Researcher: The target is a biliverdin-producing heme oxygenase from Erythrobacteraceae: MSESLEPDRSKERRRQTLRLHLRGATAALHDRLDTAMRPPEDWRARGEYVRFLTTQYEARVPIEKWLFENAPEELTPPEQSPLLAHDIAALGAQLPARRVEFALKDKGDASMLGAAWVLAGSSLGNRAMLHDMRRVLPDQNQWPAAFLSSTAMTEFWQGLRPALEAPASVHDEELAEQAARQIFDHFLAVADAMRPQDRVEQTQ

The starting binder is this nanobody: EVQLVESGGGLVQAGGSLRLSCVASGITKRLGAMAWYRQPPGNERDWVATIGNGEIFYADSVKGRFTVSRDNAKNTLYLQMNSLEPEDTATYYCWDYMRDIWGQGTLVTVSS

Folding the sequences together gives this model.
């Protein structure tokens, strides 16, 4: 997740774009997620890259399926799980067989926007990770990188910005925040379950 | 409810071509990412091709011979199979990534 800009205007009423509200309200969860979903320490290690991709896949599949079915088109994130499945298969690994279920508590547009915000933001660092992988290990530039190299989520983020950069009602802020917390909690639960002793052989 | 129905299978000589179709019915939104799989007799189901958000991927064994496409107006996924070989003999299935549903399959037999 990118570094956020702090408001510093003491003379104005606190302007709370939805994005600033969400970022402030979920900062602790964001920090925990960055730790739990950290990239490989050694990009040369195929097994670490496979673990990173499979954790992303397990986390994203149930969320993507639910949002695809339930969200309006403009709030439905582009599917990342087929890209992850492609990369995992190209590395000779198997897809996880078990998935944690997901559903937002509220199906309103504010909730969908909060969930979409987390998902779009979760991919903004992908290009930096791709650069790190290619710079550190030039021979490893041949790792399959459909997930890390996709621009679809960046384009989706741009489409969300008009709503994210506008104020929202207190009610809509609360709904979006609740949904964002659900997404963070889901990713954290998957990351906890994917620790090495918890994995078993999985097939698709 | 959404259902997938494959068609276009049959018996073909080695070197021949077939075009498979997968028609989705009951669609209330759009088709998302879709895939073709195949199951050779007595074997596991193997991935063949994926069509997603503008990305298309093929298994190495079919690259250059098979082409996946879709017609969103008809909610139909296609697999054009050229230069068929006996090892392409299998039941071919389409799969909807987001709905996690399979079709019933269509049998392709390639004779030498």
């Amino acid at each position: 997740m990118s570094e956020s800009l702090e408001p510093d205007r003491s003379k104005e009423r606190r302007r709370q774009t939805l994005r600033l509200h969400l970022r402030g309200a979920t900062a602790a969860l964001h920090d925990r997620l960055d730790t739990a979903m950290r990239p490989p320490e050694d990009w040369r290690a195929r097994g670490e890259y496979v673990r990173f991709l499979t954790t992303q896949y397990e986390a994203r599949v149930p969320i993507e399926k639910w949002l695809f079915e339930n969200a309006p088109e403009e709030l439905t994130p582009p599917e990342q799980s087929p890209l992850l499945a492609h990369d995992i298969a190209a590395l000779g690994a198997q897809l996880p067989a078990r998935r944690v279920e997901f559903a937002l508590k509220d199906k309103g547009d504010a909730s969908m926007l909060g969930a979409a915000w987390v998902l779009a933001g979760s991919s903004l660092g992908n290009r930096a990770m791709l650069h790190d992988m290619r710079r550190v290990l030039p021979d490893q530039n041949q790792w399959p990188a459909a997930f890390l190299s996709s621009t679809a989520m960046t384009e989706f983020w741009q489409g969300l910005r008009p709503a994210l950069e506008a104020p929202a009602s207190v009610h809509d802020e609360e709904l979006a925040e609740q949904a964002a917390r659900q997404i963070f909690d889901h990713f954290l639960a998957v990351a906890d379950a994917m620790r090495p002793q918890d994995r078993v052989e999985q097939t698709q | 409810e959404v259902q997938l129905v494959e068609s276009g299978g049959g018996l073909v000589q080695a070197g021949g071509s077939l075009r498979l179709s997968c028609v989705a019915s009951g669609i209330t939104k759009r088709l998302g990412a879709m895939a073709w799989y195949r199951q050779p007799p007595g074997n596991e189901r193997d991935w063949v091709a994926t069509i997603g958000n503008g990305e298309i991927f093929y298994a190495d064994s079919v690259k250059g011979r098979f082409t996946v496409s879709r017609d969103n107006a008809k909610n139909t996924l296609y697999l054009q199979m050229n230069s068929l070989e006996p090892e392409d003999t299998a039941t071919y299935y389409c799969w909807d990534y987001m709905r996690d549903i399979w079709g019933q399959g269509t049998l392709v037999t390639v004779s030498s």

How does it sit?

Modeller: All structures and outcomes here are computed, and none has been measured. Numbering is sequential along each chain, not by an antibody scheme. In CDR1, Arg30 forms salt bridges with target Glu73 and Glu79. In CDR2, Phe57 lies against target Leu83, His86 and Ala146. In CDR3, Tyr97 meets target Pro82, and Met98 rests on target Glu64, Phe68 and Glu79.

Researcher: The first trial pairs W95T with M98N. What happens?

Modeller: Trp95 has no steady target contact, unlike Met98. The variant ranks far lower, with no reliable pose. Short, polar asparagine probably cannot reproduce methionine's packing, though losing the tryptophan may also matter.

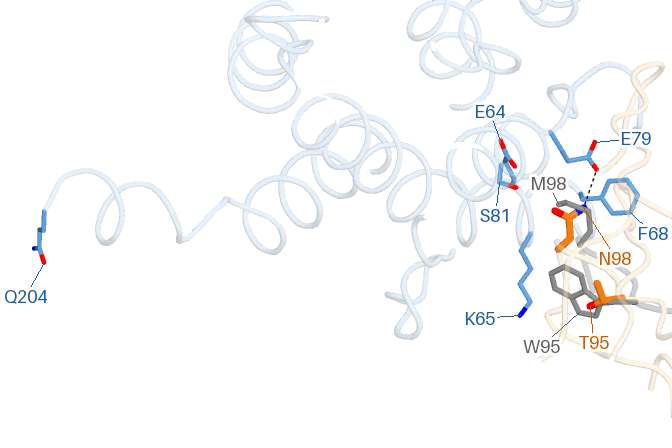
W95T and M98N near target Glu64, Phe68 and Glu79, with old side chains gray, new ones orange and target residues blue. Throughout, dashed lines are the polar contacts of just the one model drawn; the text goes by what most predictions agree on, which may be fewer bonds.

Researcher: What about N53D in CDR2?

Modeller: Asn53 touches target Pro78 and hydrogen-bonds to Glu79. The replacement is predicted to be deleterious. Aspartate holds no steady contact, plausibly because it trades a hydrogen-bond donor for a negative charge beside a glutamate.

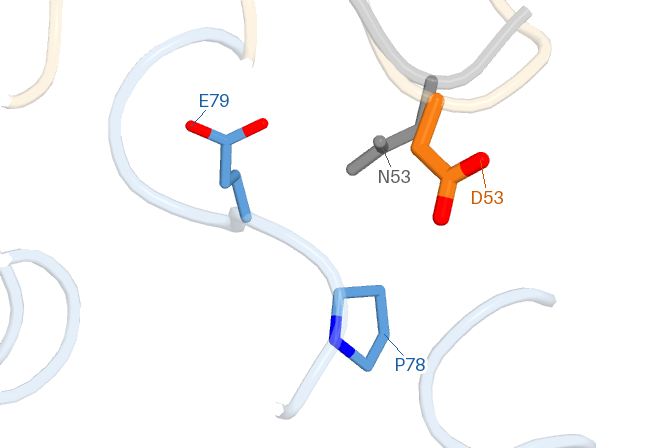
N53D beside target Pro78 and Glu79.

Researcher: And A33P with R99I?

Modeller: Ala33 touches target Pro82 and bonds through its backbone to Glu79, while Arg99 leans on target Phe68. The modelled interaction gets weaker. Pro33 contacts target Glu79 and Pro82 without that bond, and Ile99 finds no lasting partner. Proline's lack of a backbone NH may contribute.

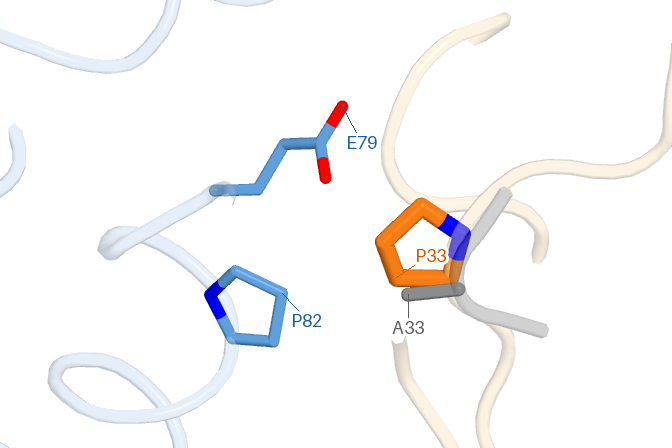
A33P with target Glu79 and Pro82.

Researcher: How does K29D with M98N fare?

Modeller: Lys29 in CDR1 hydrogen-bonds to target Thr76 and the backbone of Phe68 and Ala71. Met98 also touches that phenylalanine. The pair is predicted to destabilize the complex greatly, and no dependable pose emerges. Aspartate cannot donate lysine's hydrogen bonds, but M98N could also be responsible.

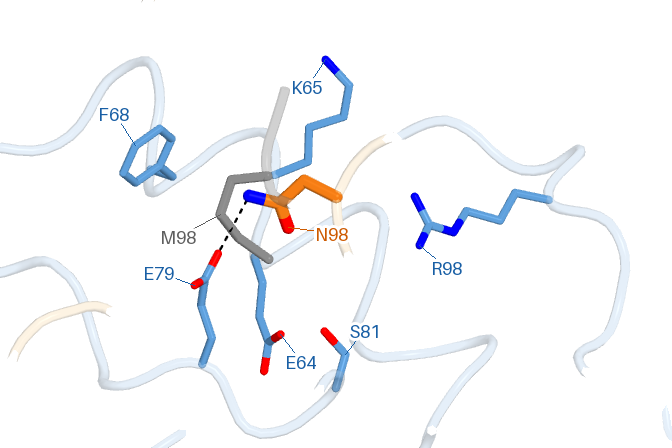
M98N among target Glu64, Lys65, Phe68 and Glu79.

Researcher: What do G32P and F57R do together?

Modeller: Gly32 in CDR1 only grazes target Phe68 and Glu79, and Phe57 covers target Leu83, His86 and Ala146. This variant ranks higher and becomes the working design. In a shifted pose, Pro32 rests on target Phe68, while Arg57 touches target Ala146 and hydrogen-bonds to Ser149. Proline may add packing and stiffen the loop, but neither replacement is isolated.

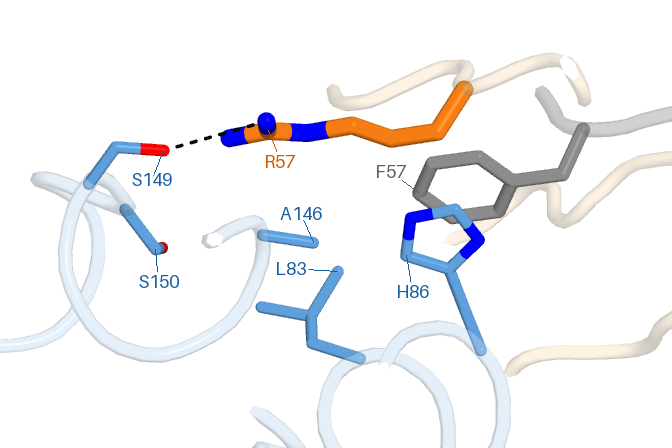
F57R with target Leu83, His86, Ala146 and Ser149.

Researcher: From there, R30G with P32Y?

Modeller: Both old residues now contact target Phe68. The combination is predicted to be very harmful, leaving no trustworthy pose. Glycine may loosen the loop, and tyrosine may be too large for proline's place.

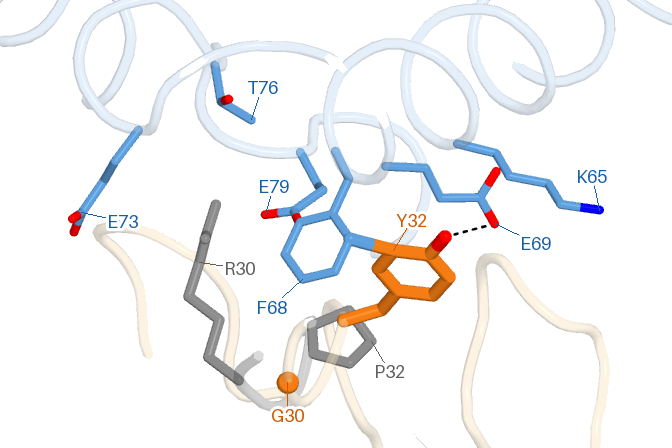
R30G and P32Y near target Phe68, Glu73 and Glu79.

Researcher: And A33F alone?

Modeller: Ala33 sits against target Glu79 and bonds to it through the backbone. The variant ranks lower. Phe33 keeps the bond and reaches target Pro82 and Leu83, but binder Asn53 loses packing and a hydrogen bond with Glu79, and binder Trp95 leaves target Ala85. Those losses may outweigh the gain.

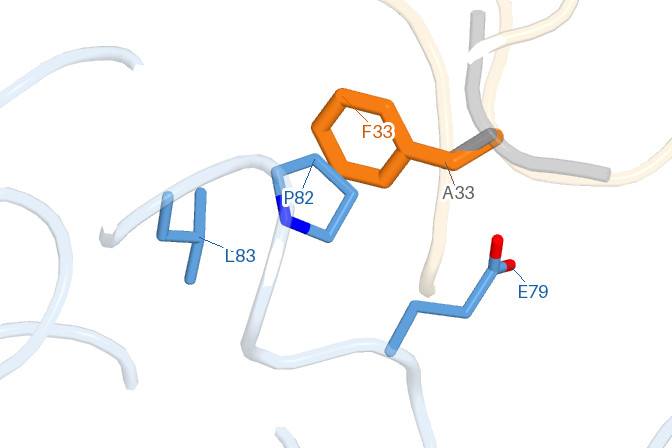
A33F with target Glu79, Pro82 and Leu83.

Researcher: What about N53I with R57W?

Modeller: Asn53 touches target Pro78 and hydrogen-bonds to Glu79, while Arg57 engages target Ala146 and Ser149. The modelled interaction weakens. Ile53 retains the packing, and Trp57 meets target Leu83, Ser149 and Ser150, but both positions lose their hydrogen bonds, a likely cost.

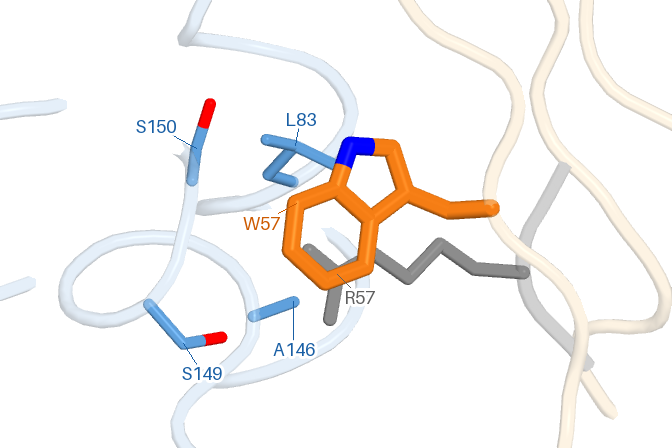
R57W with target Leu83, Ala146, Ser149 and Ser150.

Researcher: And A33W with N53S?

Modeller: Both old residues touch and hydrogen-bond to target Glu79. The pair is predicted to be strongly deleterious, and the binder cannot be placed reliably. Tryptophan may crowd that glutamate, while serine may fall short of it.

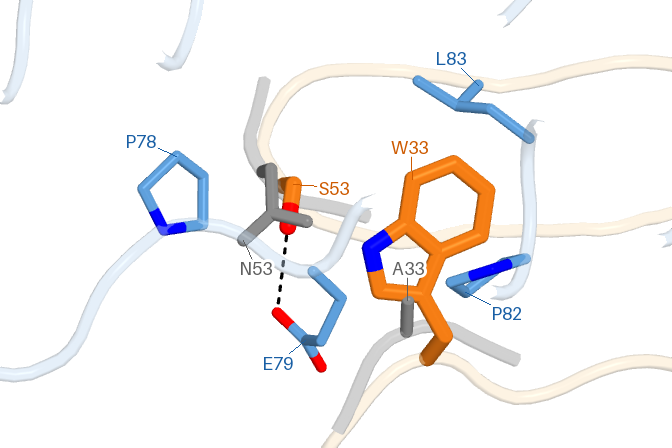
A33W and N53S near target Pro78, Glu79 and Pro82.

Researcher: How about P32F with Y97L?

Modeller: Pro32 contacts target Phe68. Tyr97 now lies against target Val61, Glu79, Ser81 and Pro82 and hydrogen-bonds to Glu64. This design ranks far lower, without a credible pose. Leucine lacks tyrosine's ring and hydroxyl, though bulk at binder position 32 is again a suspect.

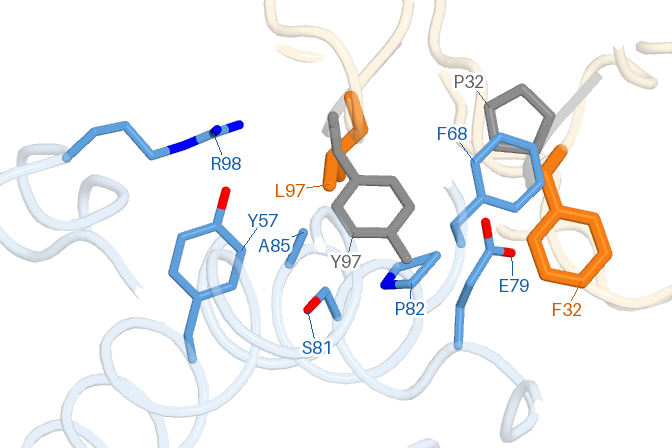
P32F and Y97L near target Phe68, Glu79, Ser81 and Pro82.

Researcher: And W95L with Y97K?

Modeller: Binder Trp95 now touches the target's Ala85 and Leu95, and Tyr97 has the contacts just described. The modelled interaction gets much weaker, and the pose is uncertain. Removing two aromatic rings probably strips CDR3 of packing surface.

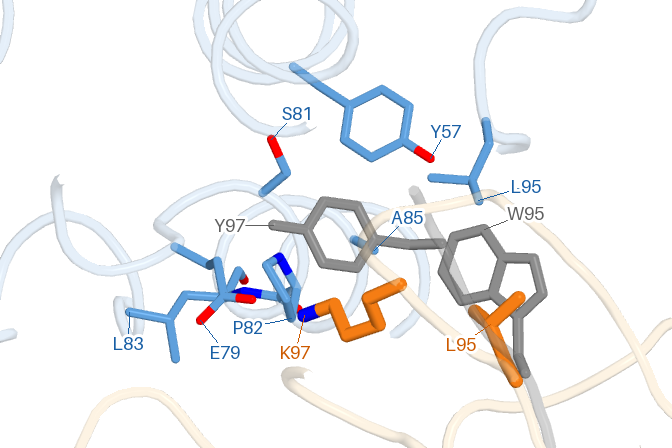
W95L and Y97K, laid onto the earlier design's pose, near target Ser81, Pro82, Ala85 and Leu95.

Researcher: What does M98W do by itself?

Modeller: Met98 nestles among target Glu64, Lys65, Phe68 and Glu79. Tryptophan is predicted to be severely harmful, with no convincing pose. The site seems to suit a slim, flexible side chain better than a rigid double ring.

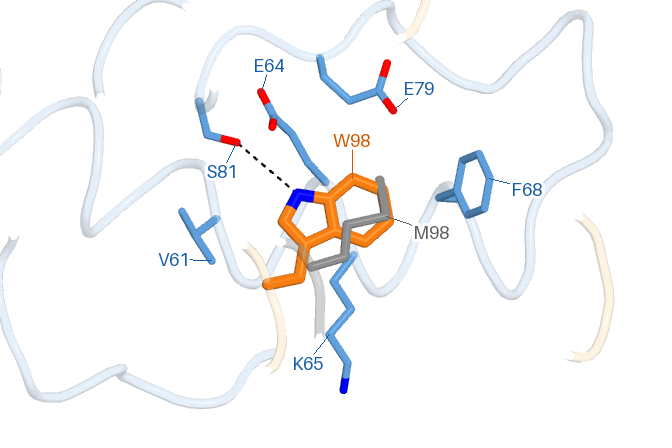
M98W among target Glu64, Lys65, Phe68 and Glu79.

Researcher: And G54K in CDR2?

Modeller: Gly54 makes no consistent target contact. Lysine is predicted to stabilize the complex and joins the working design. It lies against target Pro78, and binder Arg57 gains a bond to the backbone of target Ala146, although binder Asn53 loses its hydrogen bonds to target Glu79. The added packing may help, as may a positive charge near an acidic surface.

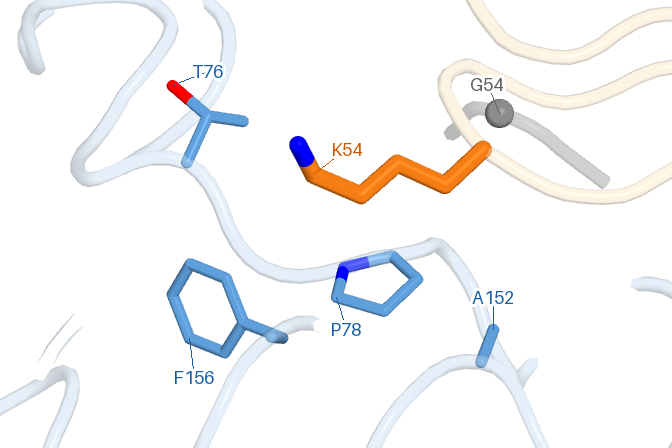
G54K, with the old binder laid onto the new pose, near target Thr76, Pro78 and Ala152.

Researcher: What about A33F with R57F?

Modeller: Ala33 touches target Glu79, and Arg57 contacts target Leu83 and hydrogen-bonds to Ala146 and Ser149. The pair is predicted to be beneficial and is carried forward. The pose shifts: Phe33 bonds through its backbone to target Glu79 and covers Pro82 and Leu83, while Phe57 returns to target Leu83, His86 and Ala146. Since A33F alone ranks lower in the earlier background, its value seems to depend on its neighbours, perhaps on two rings sharing that leucine.

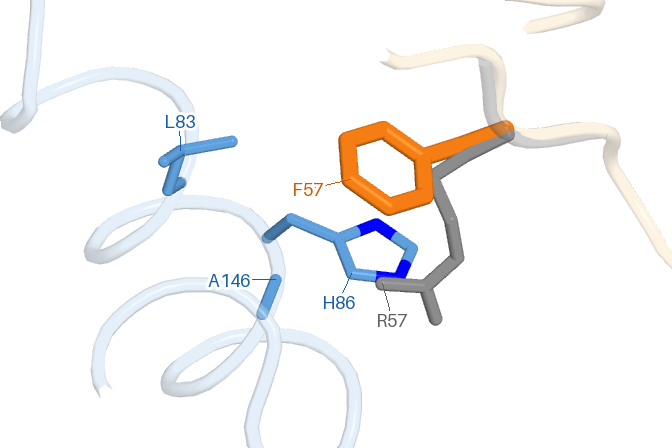
R57F, with the old binder laid onto the new pose, beside target Leu83, His86 and Ala146.

Researcher: And F57Y with M98Y?

Modeller: Phe57 holds that same patch, and Met98 still meets target Glu64, Lys65, Phe68 and Glu79. The variant ranks far lower. In a shifted pose, Tyr57 keeps the same partners, and Tyr98 swaps packing on target Glu79 for a hydrogen bond. These contacts do not explain so large a drop.

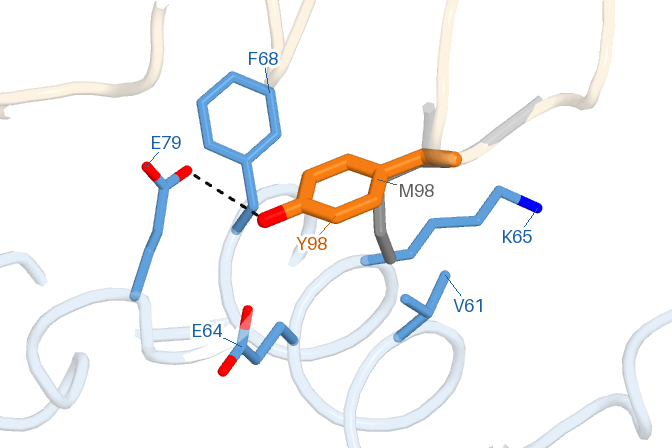
M98Y, with the old binder laid onto the new pose, among target Glu64, Lys65, Phe68 and Glu79.

Researcher: How does F57W fare?

Modeller: Phe57 touches target Leu83, His86 and Ala146. The replacement is predicted to be neutral, so the working design stays. Trp57 keeps those partners and adds target Pro82, suggesting room for a larger ring but little to gain.

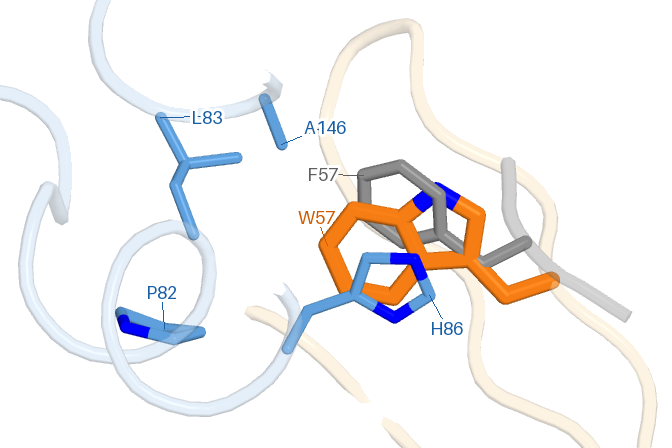
F57W with target Pro82, Leu83, His86 and Ala146.

Researcher: Which design is best overall?

Modeller: The one carrying G32P, A33F and G54K: EVQLVESGGGLVQAGGSLRLSCVASGITKRLPFMAWYRQPPGNERDWVATIGNKEIFYADSVKGRFTVSRDNAKNTLYLQMNSLEPEDTATYYCWDYMRDIWGQGTLVTVSS

It ranks far higher than the start, with a confidently predicted interface in which Lys54 now forms a salt bridge with target Glu155.

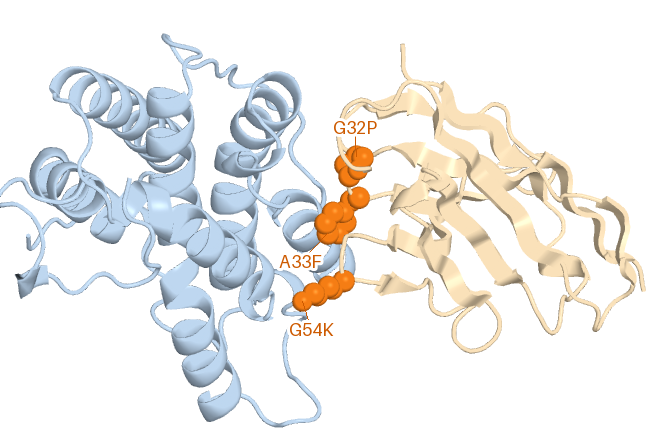
The final complex, with the target pale blue, the binder pale orange and side chains that differ from the start as orange spheres.

Researcher: So what does this target want from a binder?

Modeller: The predictions favor nonpolar packing on two target patches. Phe68 takes binder Pro32 and the flexible Met98, while the surface around Pro82 and Leu83 takes aromatic rings at binder positions 33, 57 and 97, with Phe33 favored only in the design that also has Lys54 and Phe57. Around these, they favor positive side chains: Lys29 for hydrogen bonds, and Arg30 and Lys54 for target Glu73, Glu79 and Glu155.

They disfavor aspartate at binder position 53 and tryptophan at 98. From paired replacements only, they also caution against asparagine or tyrosine at 98, aspartate at 29, large rings at 32, proline at 33, and giving up Trp95 or Tyr97.